# Editing a minibinder against a DUF523 domain-containing protein

The target is a DUF523 domain-containing protein from Bacillota.

Target sequence: MILVSSCLAGIECRYNGSHAASQKIRRLIEENKAVMACPELLGGFTTPREPAEIIGGTGEDVLSGKAKIITASGEDVTGLYVEGAAKTLAYAEEIQASAVILKENSPSCGSSFIYNGDFSGQKIAGNGVTSALLKQAGYRVISEHQLDDII

Starting binder: MLSRRQRKQLAVIIILIEILIMYEEQMREAREQGQPDFERDVRKNYRQMRRRVRRRIREFLRDQ

The two are predicted to dock like this:
């Protein structure tokens, strides 16, 4: 069973992200080979939600207490993101996930790149909080740009 | 008083219920935004998780 972020199955990914990736993910769900999770909803966010970025490092630094996740308006949402990451890991454990597919660039789900904390559109190499936690637990985490490595 | 094993089982059940709540929220949002294909996909995962929660509850109750 593969765990996938819910946003990769949503309409935005079908038209504005990777259309081929979205179709592959929908096929996996139809075949009972994938289940969805949203780390932000599991952390207690609702929609719509403010943009947020990691300030002071990467997802690993958030998990060690060295960095924070701050919204564009200046609200500290670190605790919600960490809680959502922990619940996502518990779900991966329950289903014995063979792989995890998360959306790139998110402060939660980025697996190669995240925004740099300036709210400027600039990216750095690094993991979001959920990706960092899952990788530390030994899960294979990839983005929508790497689906051919699993399928 | 619950044993260490029973506390771990209950913690798993609680997380799975939170996942069901997440799916209910996603289905509601999909309906509001006019996303019927996404709602159908979420409902499929919801049904799978509901069966898993029922199994975990039955296992917990048998282990009393």
């Amino acid at each position: 069973m593969i765990l996938v972020s819910s946003c990769l199955a949503g309409i935005e990914c079908r038209y504005n992200g990777s259309h081929a990736a979205s179709q592959k993910i929908r096929r996996l769900i139809e075949e009972n080979k994938a289940v969805m999770a949203c780390p932000e909803l599991l952390g207690g966010f609702t929609t719509p939600r403010e943009p947020a970025e990691i300030i002071g490092g990467t997802g690993e630094d958030v998990l060690s207490g060295k960095a924070k996740i701050i919204t564009a308006s200046g609200e500290d949402v670190t605790g919600l993101y960490v809680e959502g990451a922990a619940k996502t890991l518990a779900y991966a454990e329950e289903i014995q996930a063979s792989a995890v597919i998360l959306k790139e660039n998110s402060p939660s789900c980025g697996s190669s790149f995240i925004y740099n904390g300036d709210f400027s559109g600039q990216k750095i190499a690094g993991n979001g909080v959920t990706s960092a936690l899952l990788k530390q637990a030994g899960y294979r985490v990839i983005s929508e740009h790497q689906l051919d490595d699993i399928i | 008083m619950l044993s260490r094993r029973q506390r771990k089982q209950l913690a798993v059940i609680i997380i799975l219920i939170e996942i069901l709540i997440m799916y209910e929220e996603q289905m509601r949002e999909a309906r509001e935004q006019g996303q019927p294909d996404f709602e159908r996909d979420v409902r499929k995962n919801y049904r799978q998780m509901r069966r898993r929660v029922r199994r975990r509850i039955r296992e917990f109750l048998r282990d009393q």

Every structure and outcome here is a computational prediction, and none has been checked by experiment.

## Trial 1: Gln48Glu and Arg56Glu

With Gln48Glu and Arg56Glu, predicted binding is weaker than for the reference, the best design so far, which here is the starting binder. Both positions lie in the binder's second helix. Gln48 hydrogen-bonds to target Asn32 and Arg56 forms a salt bridge with target Glu94, whereas neither glutamate finds a lasting partner. Placing negative charge near Glu94 is a plausible cost, though either edit could contribute.

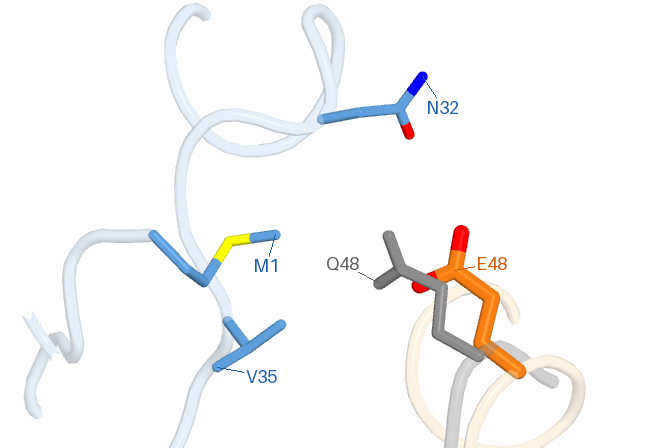
Gln48Glu near target Met1, Asn32 and Val35, with the old side chain gray, the new one orange and target residues blue. These views use one predicted model apiece and draw its polar contacts as dashes; the description keeps to bonds found in a majority of the models.

## Trial 2: Tyr23Lys and Asp41Asn

Computed binding goes down sharply with Tyr23Lys and Asp41Asn. In the first helix, Lys23 keeps the tyrosine's hydrogen bonds to target Tyr91 and the Met36 backbone, but no longer rests against Met36. In the second, Asn41 gives up the aspartate's salt bridges to target Arg14 and Arg26 and only grazes Ile29 and Glu30. The binder also shifts position, so the damage is hard to assign.

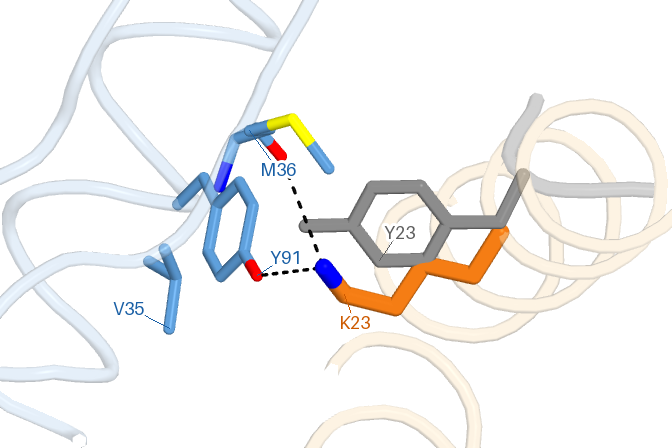
Tyr23Lys beside target Val35, Met36 and Tyr91.

## Trial 3: Val12Gln and Arg40Asn

The pairing of Val12Gln and Arg40Asn is predicted to be neutral. Gln12, in the first helix, hydrogen-bonds to target Glu94, which valine hardly reaches. Asn40, in the second, removes a positive charge near target Arg26 but makes no stable contact. Both look helpful on paper, yet the reference stays unchanged.

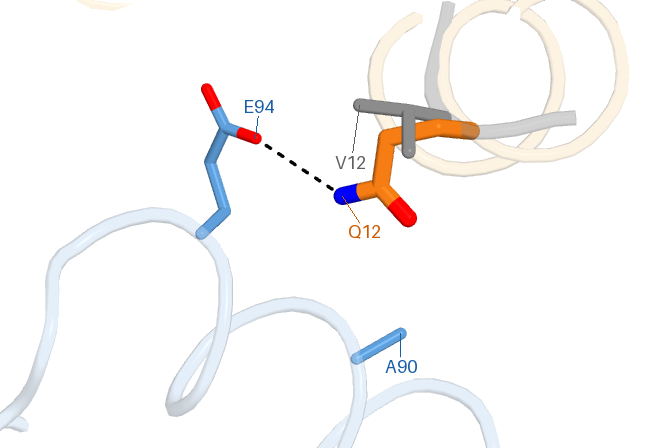
Val12Gln near target Ala90 and Glu94.

## Trial 4: Asp41Leu

Asp41Leu is predicted to be beneficial and becomes the reference. The aspartate forms salt bridges with target Arg14 and Arg26 and touches Ile29, but also sits near negatively charged Glu30. Leucine nestles against Arg26, Ile29 and Glu30, probably using the nonpolar stems of the charged side chains. Binder Arg40 now pairs with Glu30, and binder Phe38 reaches target Met36. Hydrophobic contact and relief from repulsion appear to outweigh the lost salt bridges.

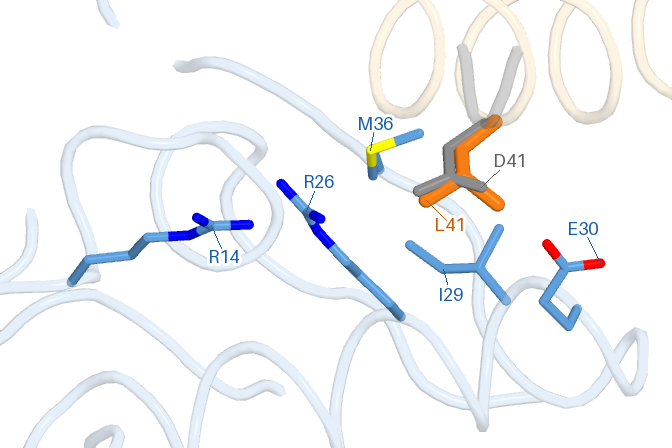
Asp41Leu among target Arg14, Arg26, Ile29, Glu30 and Met36.

## Trial 5: Glu29Met

Glu29Met leaves computed binding essentially unchanged and is not kept. This first-helix glutamate both touches and hydrogen-bonds to Thr47 in a target loop. Methionine retains only the touch, suggesting that the hydrogen bond is dispensable.

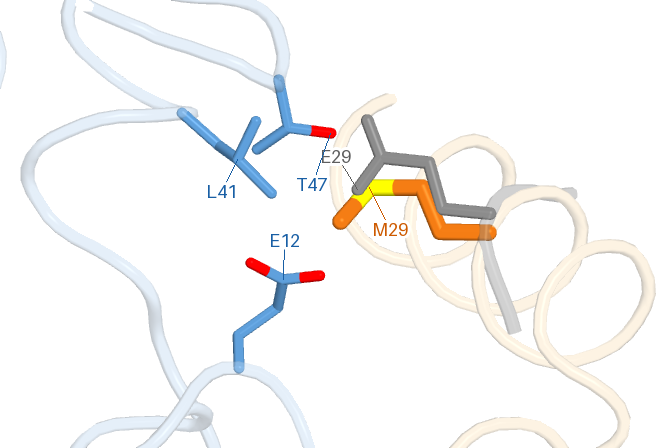
Glu29Met near target Glu12, Leu41 and Thr47.

## Trial 6: Asp37Glu

The calculation is indifferent to Asp37Glu. In the current reference, this second-helix aspartate only brushes target Arg26, and the longer glutamate does the same. Binder Leu41 loses contact with target Glu30 at no evident cost, and Asp37 stays.

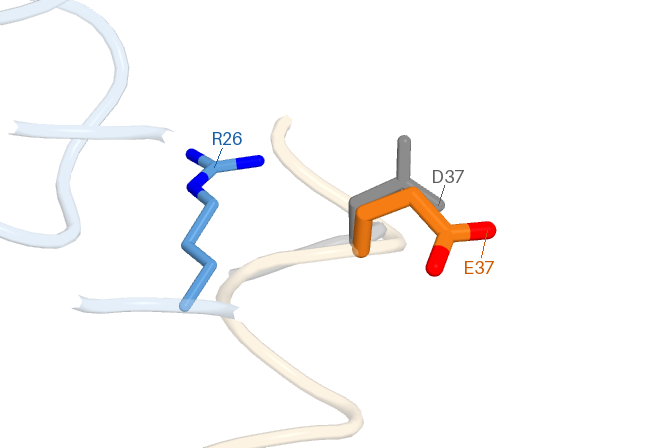
Asp37Glu near target Arg26.

## Trial 7: Met22Val

Met22Val ranks level with the reference. From the first helix, methionine lies across target Ala37, Cys38, Leu41 and Leu42, while the shorter valine reaches only the leucines. Covering those may be enough, but without a gain Met22 remains.

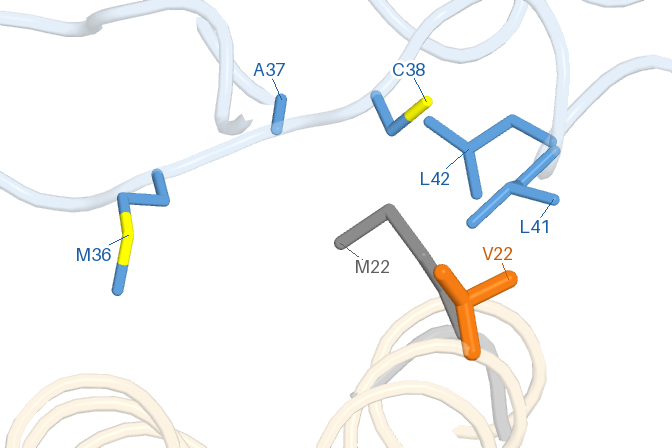
Met22Val beside target Met36, Ala37, Cys38, Leu41 and Leu42.

## Trial 8: Glu29His and Arg40Lys

Together, Glu29His and Arg40Lys make no appreciable difference to predicted binding. Histidine stays against target Thr47 without the hydrogen bond, and lysine lets go of the arginine's salt bridge to target Glu30. Neither polar link seems essential, and neither edit is kept.

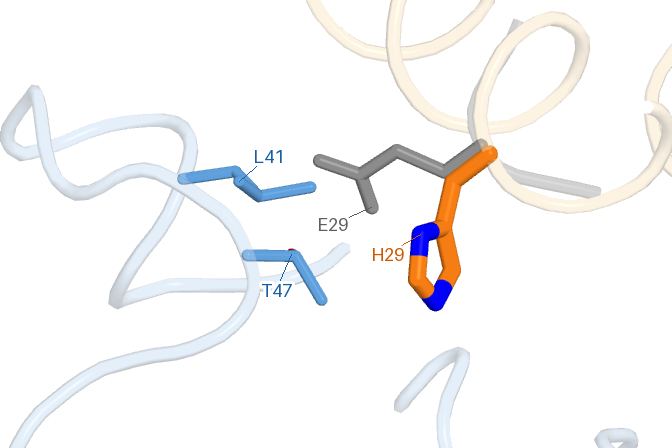
Glu29His near target Leu41 and Thr47.

## Trial 9: Glu29Leu and Leu41Glu

The calculation strongly disfavors Glu29Leu with Leu41Glu. Leu29 touches target Thr47 without hydrogen bonding, just as the tolerated methionine and histidine do, so suspicion falls on binder position 41. Glu41 still lies against target Arg26 and Ile29 but loses contact with Glu30, and it has none of the original aspartate's salt bridges. An unpaired negative charge on this partly nonpolar patch is the likely problem, although the edit is not tested alone.

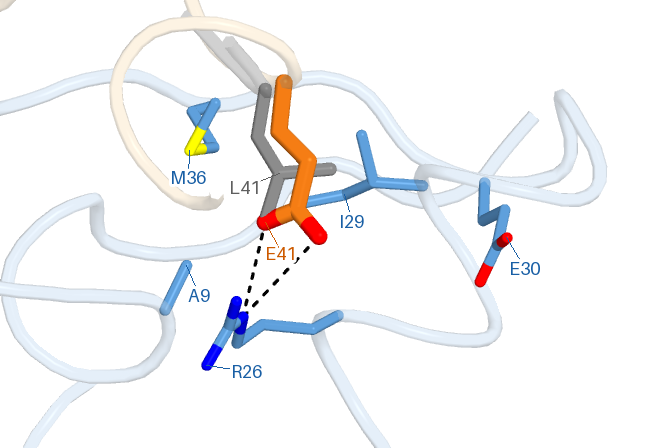
Leu41Glu among target Ala9, Arg26, Ile29, Glu30 and Met36.

## Trial 10: Arg52His

Arg52His is predicted to be neutral and is set aside. In the second helix, arginine lies along target Glu94 and forms a salt bridge with it. Histidine keeps the close contact and offers a hydrogen bond instead, which appears to be an adequate substitute.

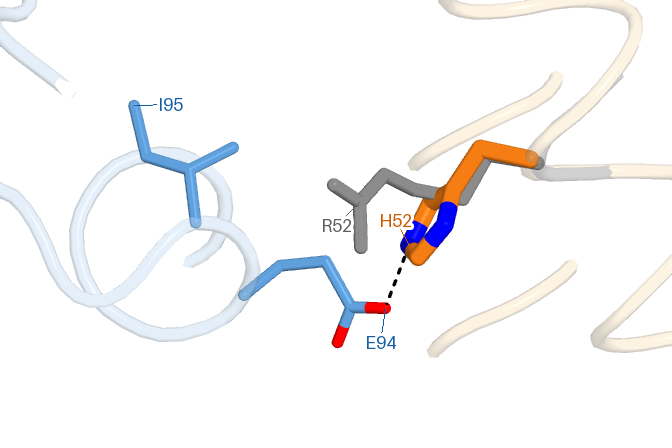
Arg52His beside target Glu94 and Ile95.

## Trial 11: Asn45Ala

Predicted binding weakens with Asn45Ala. This second-helix asparagine sits against target Val35 and hydrogen-bonds to the backbone of Met36, in a target strand. Alanine cannot make that side-chain bond and scarcely reaches Met36. The bond between binder Tyr23 and target Tyr91 also disappears, so Asn45 may help seat both helices.

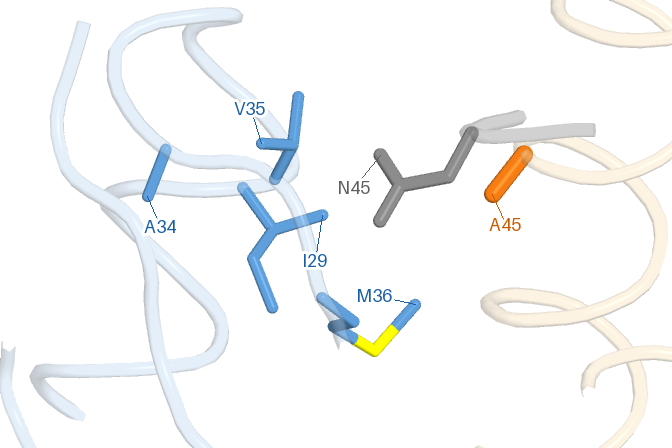
Asn45Ala beside target Ile29, Ala34, Val35 and Met36.

## Trial 12: Val42Ala

Computed binding holds steady with Val42Ala. The second-helix valine rests on target Met36, while alanine makes only glancing contact, and binder Glu29 also releases target Thr47. These contacts appear to contribute little, and the reference keeps Val42.

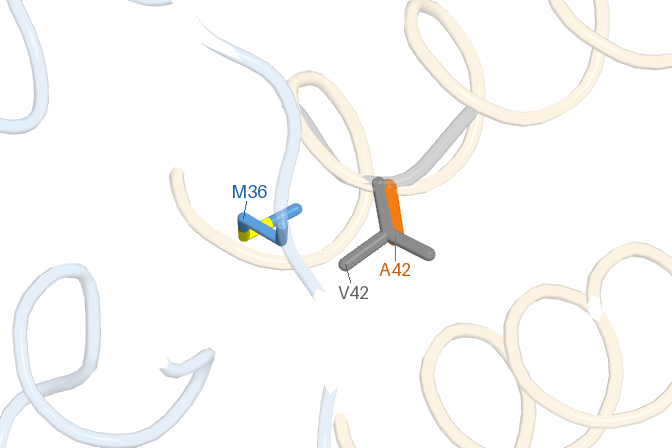
Val42Ala near target Met36.

## Trial 13: Ile19Glu and Arg52Tyr

Combining Ile19Glu with Arg52Tyr is predicted to be severely deleterious. In the reference, Ile19 in the first helix leans on target Tyr91, and Arg52 pairs with target Glu94. The variant cannot be placed reliably on the target, so there are no new contacts to interpret. Burying a charge against Tyr91 could be costly, but the bulky tyrosine at binder position 52 may also matter.

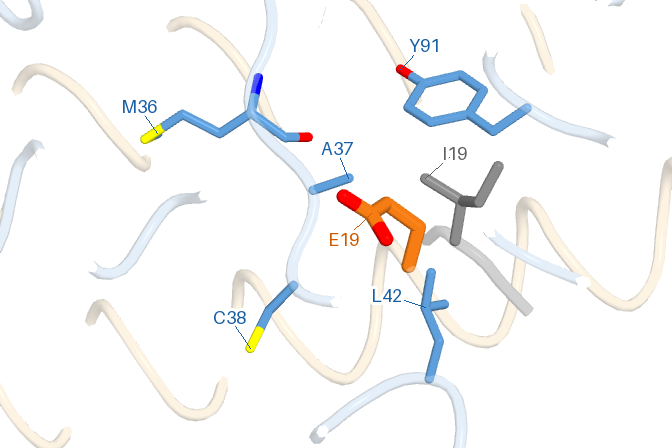
Ile19Glu with target Met36, Ala37, Cys38, Leu42 and Tyr91.

## Trial 14: Arg40Lys

On its own, Arg40Lys ranks alongside the reference and is not adopted. Lysine again has no persistent partner in place of target Glu30. This suggests that the Arg40 salt bridge is not the main source of the predicted gain from Asp41Leu.

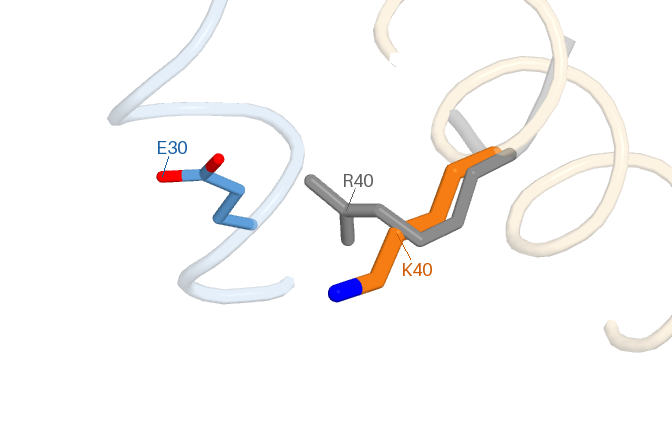
Arg40Lys near target Glu30.

## Trial 15: Phe38His and Arg56Gln

The design carrying Phe38His and Arg56Gln ranks lower. Phe38, in the second helix, covers target Ala9, Gly10 and Met36, whereas the more polar histidine keeps only Ala9, adding a hydrogen bond to its backbone. Gln56 loses the salt bridge and just skims target Glu94. Either loss could be responsible, although both trials that replace Arg56 lower computed binding.

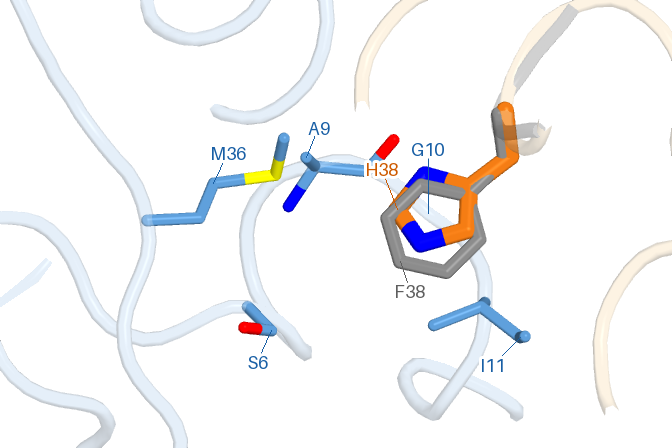
Phe38His among target Ser6, Ala9, Gly10, Ile11 and Met36.

## Trial 16: Glu29Gln

Glu29Gln has no clear effect on predicted binding, so the reference stands. Glutamine preserves the hydrogen bond to target Thr47 but loses the snug contact, the reverse of methionine. Neither interaction, nor the negative charge, seems individually necessary.

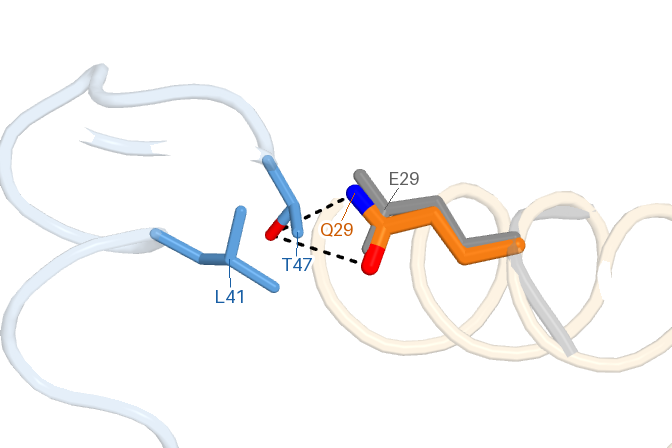
Glu29Gln near target Leu41 and Thr47.

## Trial 17: Val12Lys and Gln48Met

Computed binding goes up with Val12Lys and Gln48Met, and both enter the reference. Like valine, Lys12 is only at the fringe of target Glu94. Met48 trades the hydrogen bond to target Asn32 for close contact with Met1 and Asn32. Meanwhile, binder Ile15 gains contact with target Lys87 and Tyr91, and binder Ile19 with target Leu42. Added nonpolar contact is a reasonable explanation, but lysine's attraction to Glu94 could help too, and the edits are not separated.

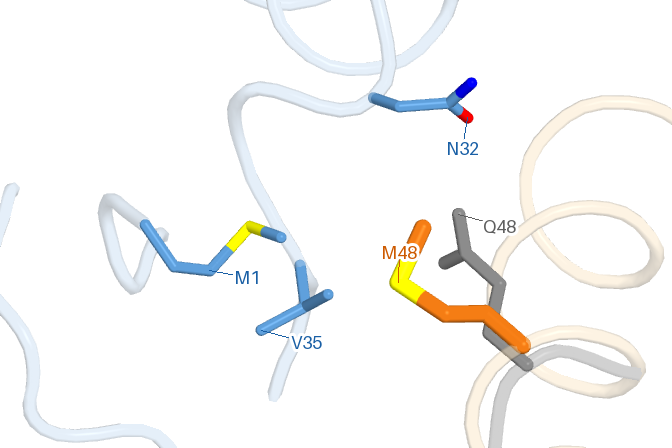
Gln48Met beside target Met1, Asn32 and Val35.

## Trial 18: Tyr23Leu

Tyr23Leu is disfavored by the calculation. Tyrosine rests on target Met36 while hydrogen-bonding to its backbone and to target Tyr91. Leucine makes neither bond and hardly reaches Met36, and binder Ile15 and Ile19 lose some of their recently gained contacts. Since lysine keeps the bonds yet belongs to a much lower-ranked pair, this site may need both the ring and its hydroxyl.

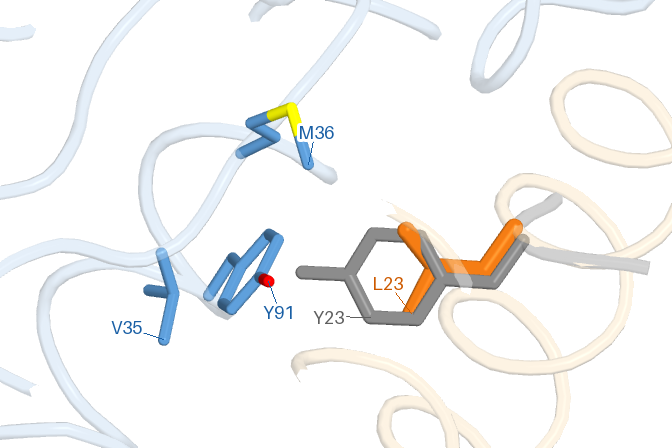
Tyr23Leu beside target Val35, Met36 and Tyr91.

## Trial 19: Ile15Leu and Gln35Asp

Predicted binding is about even with the reference after Ile15Leu and Gln35Asp, and neither is kept. Leu15 holds on to target Ala90 but loses Lys87 and Tyr91. In the loop between the binder's helices, Asp35 exchanges contact with target Ile11 for a salt bridge to Arg14. The effects may cancel, or both may be small.

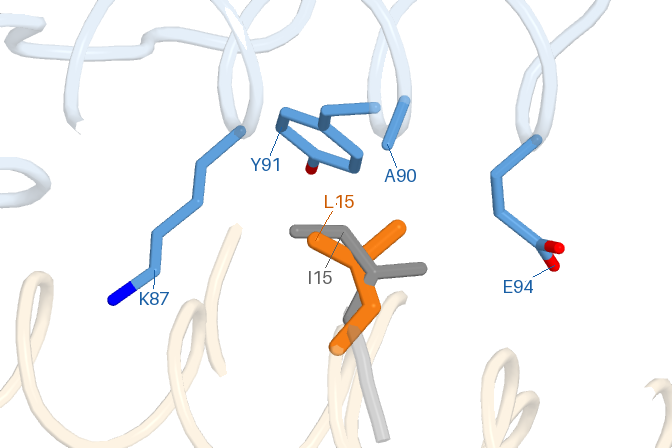
Ile15Leu near target Lys87, Ala90, Tyr91 and Glu94.

## The final design

The best design is the one from trial 17, carrying Val12Lys, Asp41Leu and Gln48Met. Its predicted binding is much stronger than that of the starting binder, and its interface is modelled with confidence.

Final sequence: MLSRRQRKQLAKIIILIEILIMYEEQMREAREQGQPDFERLVRKNYRMMRRRVRRRIREFLRDQ

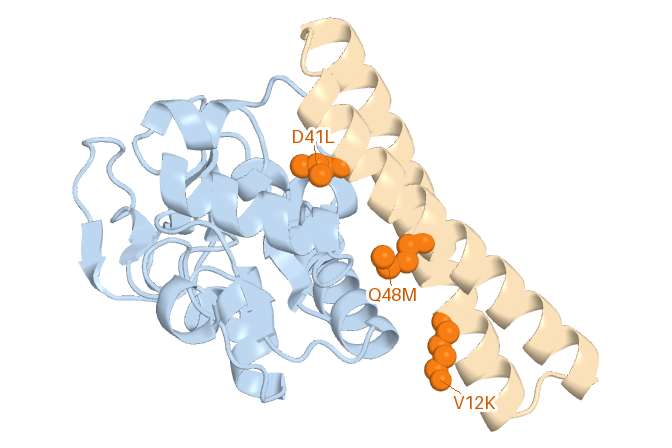
The final complex, with the target pale blue, the binder pale orange and side chains that differ from the start as orange spheres.

## What this target wants from a binder

The predictions favor a hydrophobic side chain such as leucine at binder position 41, against target Arg26, Ile29 and Glu30. They also favor Tyr23 and Asn45, whose side chains hydrogen-bond to the target's Met36 backbone. These preferences each rest on a single-edit trial.

Paired edits give more tentative support to nonpolar binder residues: Ile19 against target Tyr91 and Leu42, Phe38 over Ala9 and Gly10, and Met48 by Met1 and Asn32, the last favored together with Lys12. Target Glu94 appears to suit positive or hydrogen-bonding partners, with arginine at binder position 56 and arginine or histidine at 52.

Binder positions 22, 29, 37, 40 and 42 tolerate the single edits tried, without a predicted gain. The calculation argues against leucine at 23 and alanine at 45, and it disfavors every design that introduces glutamate at 19, 41, 48 or 56.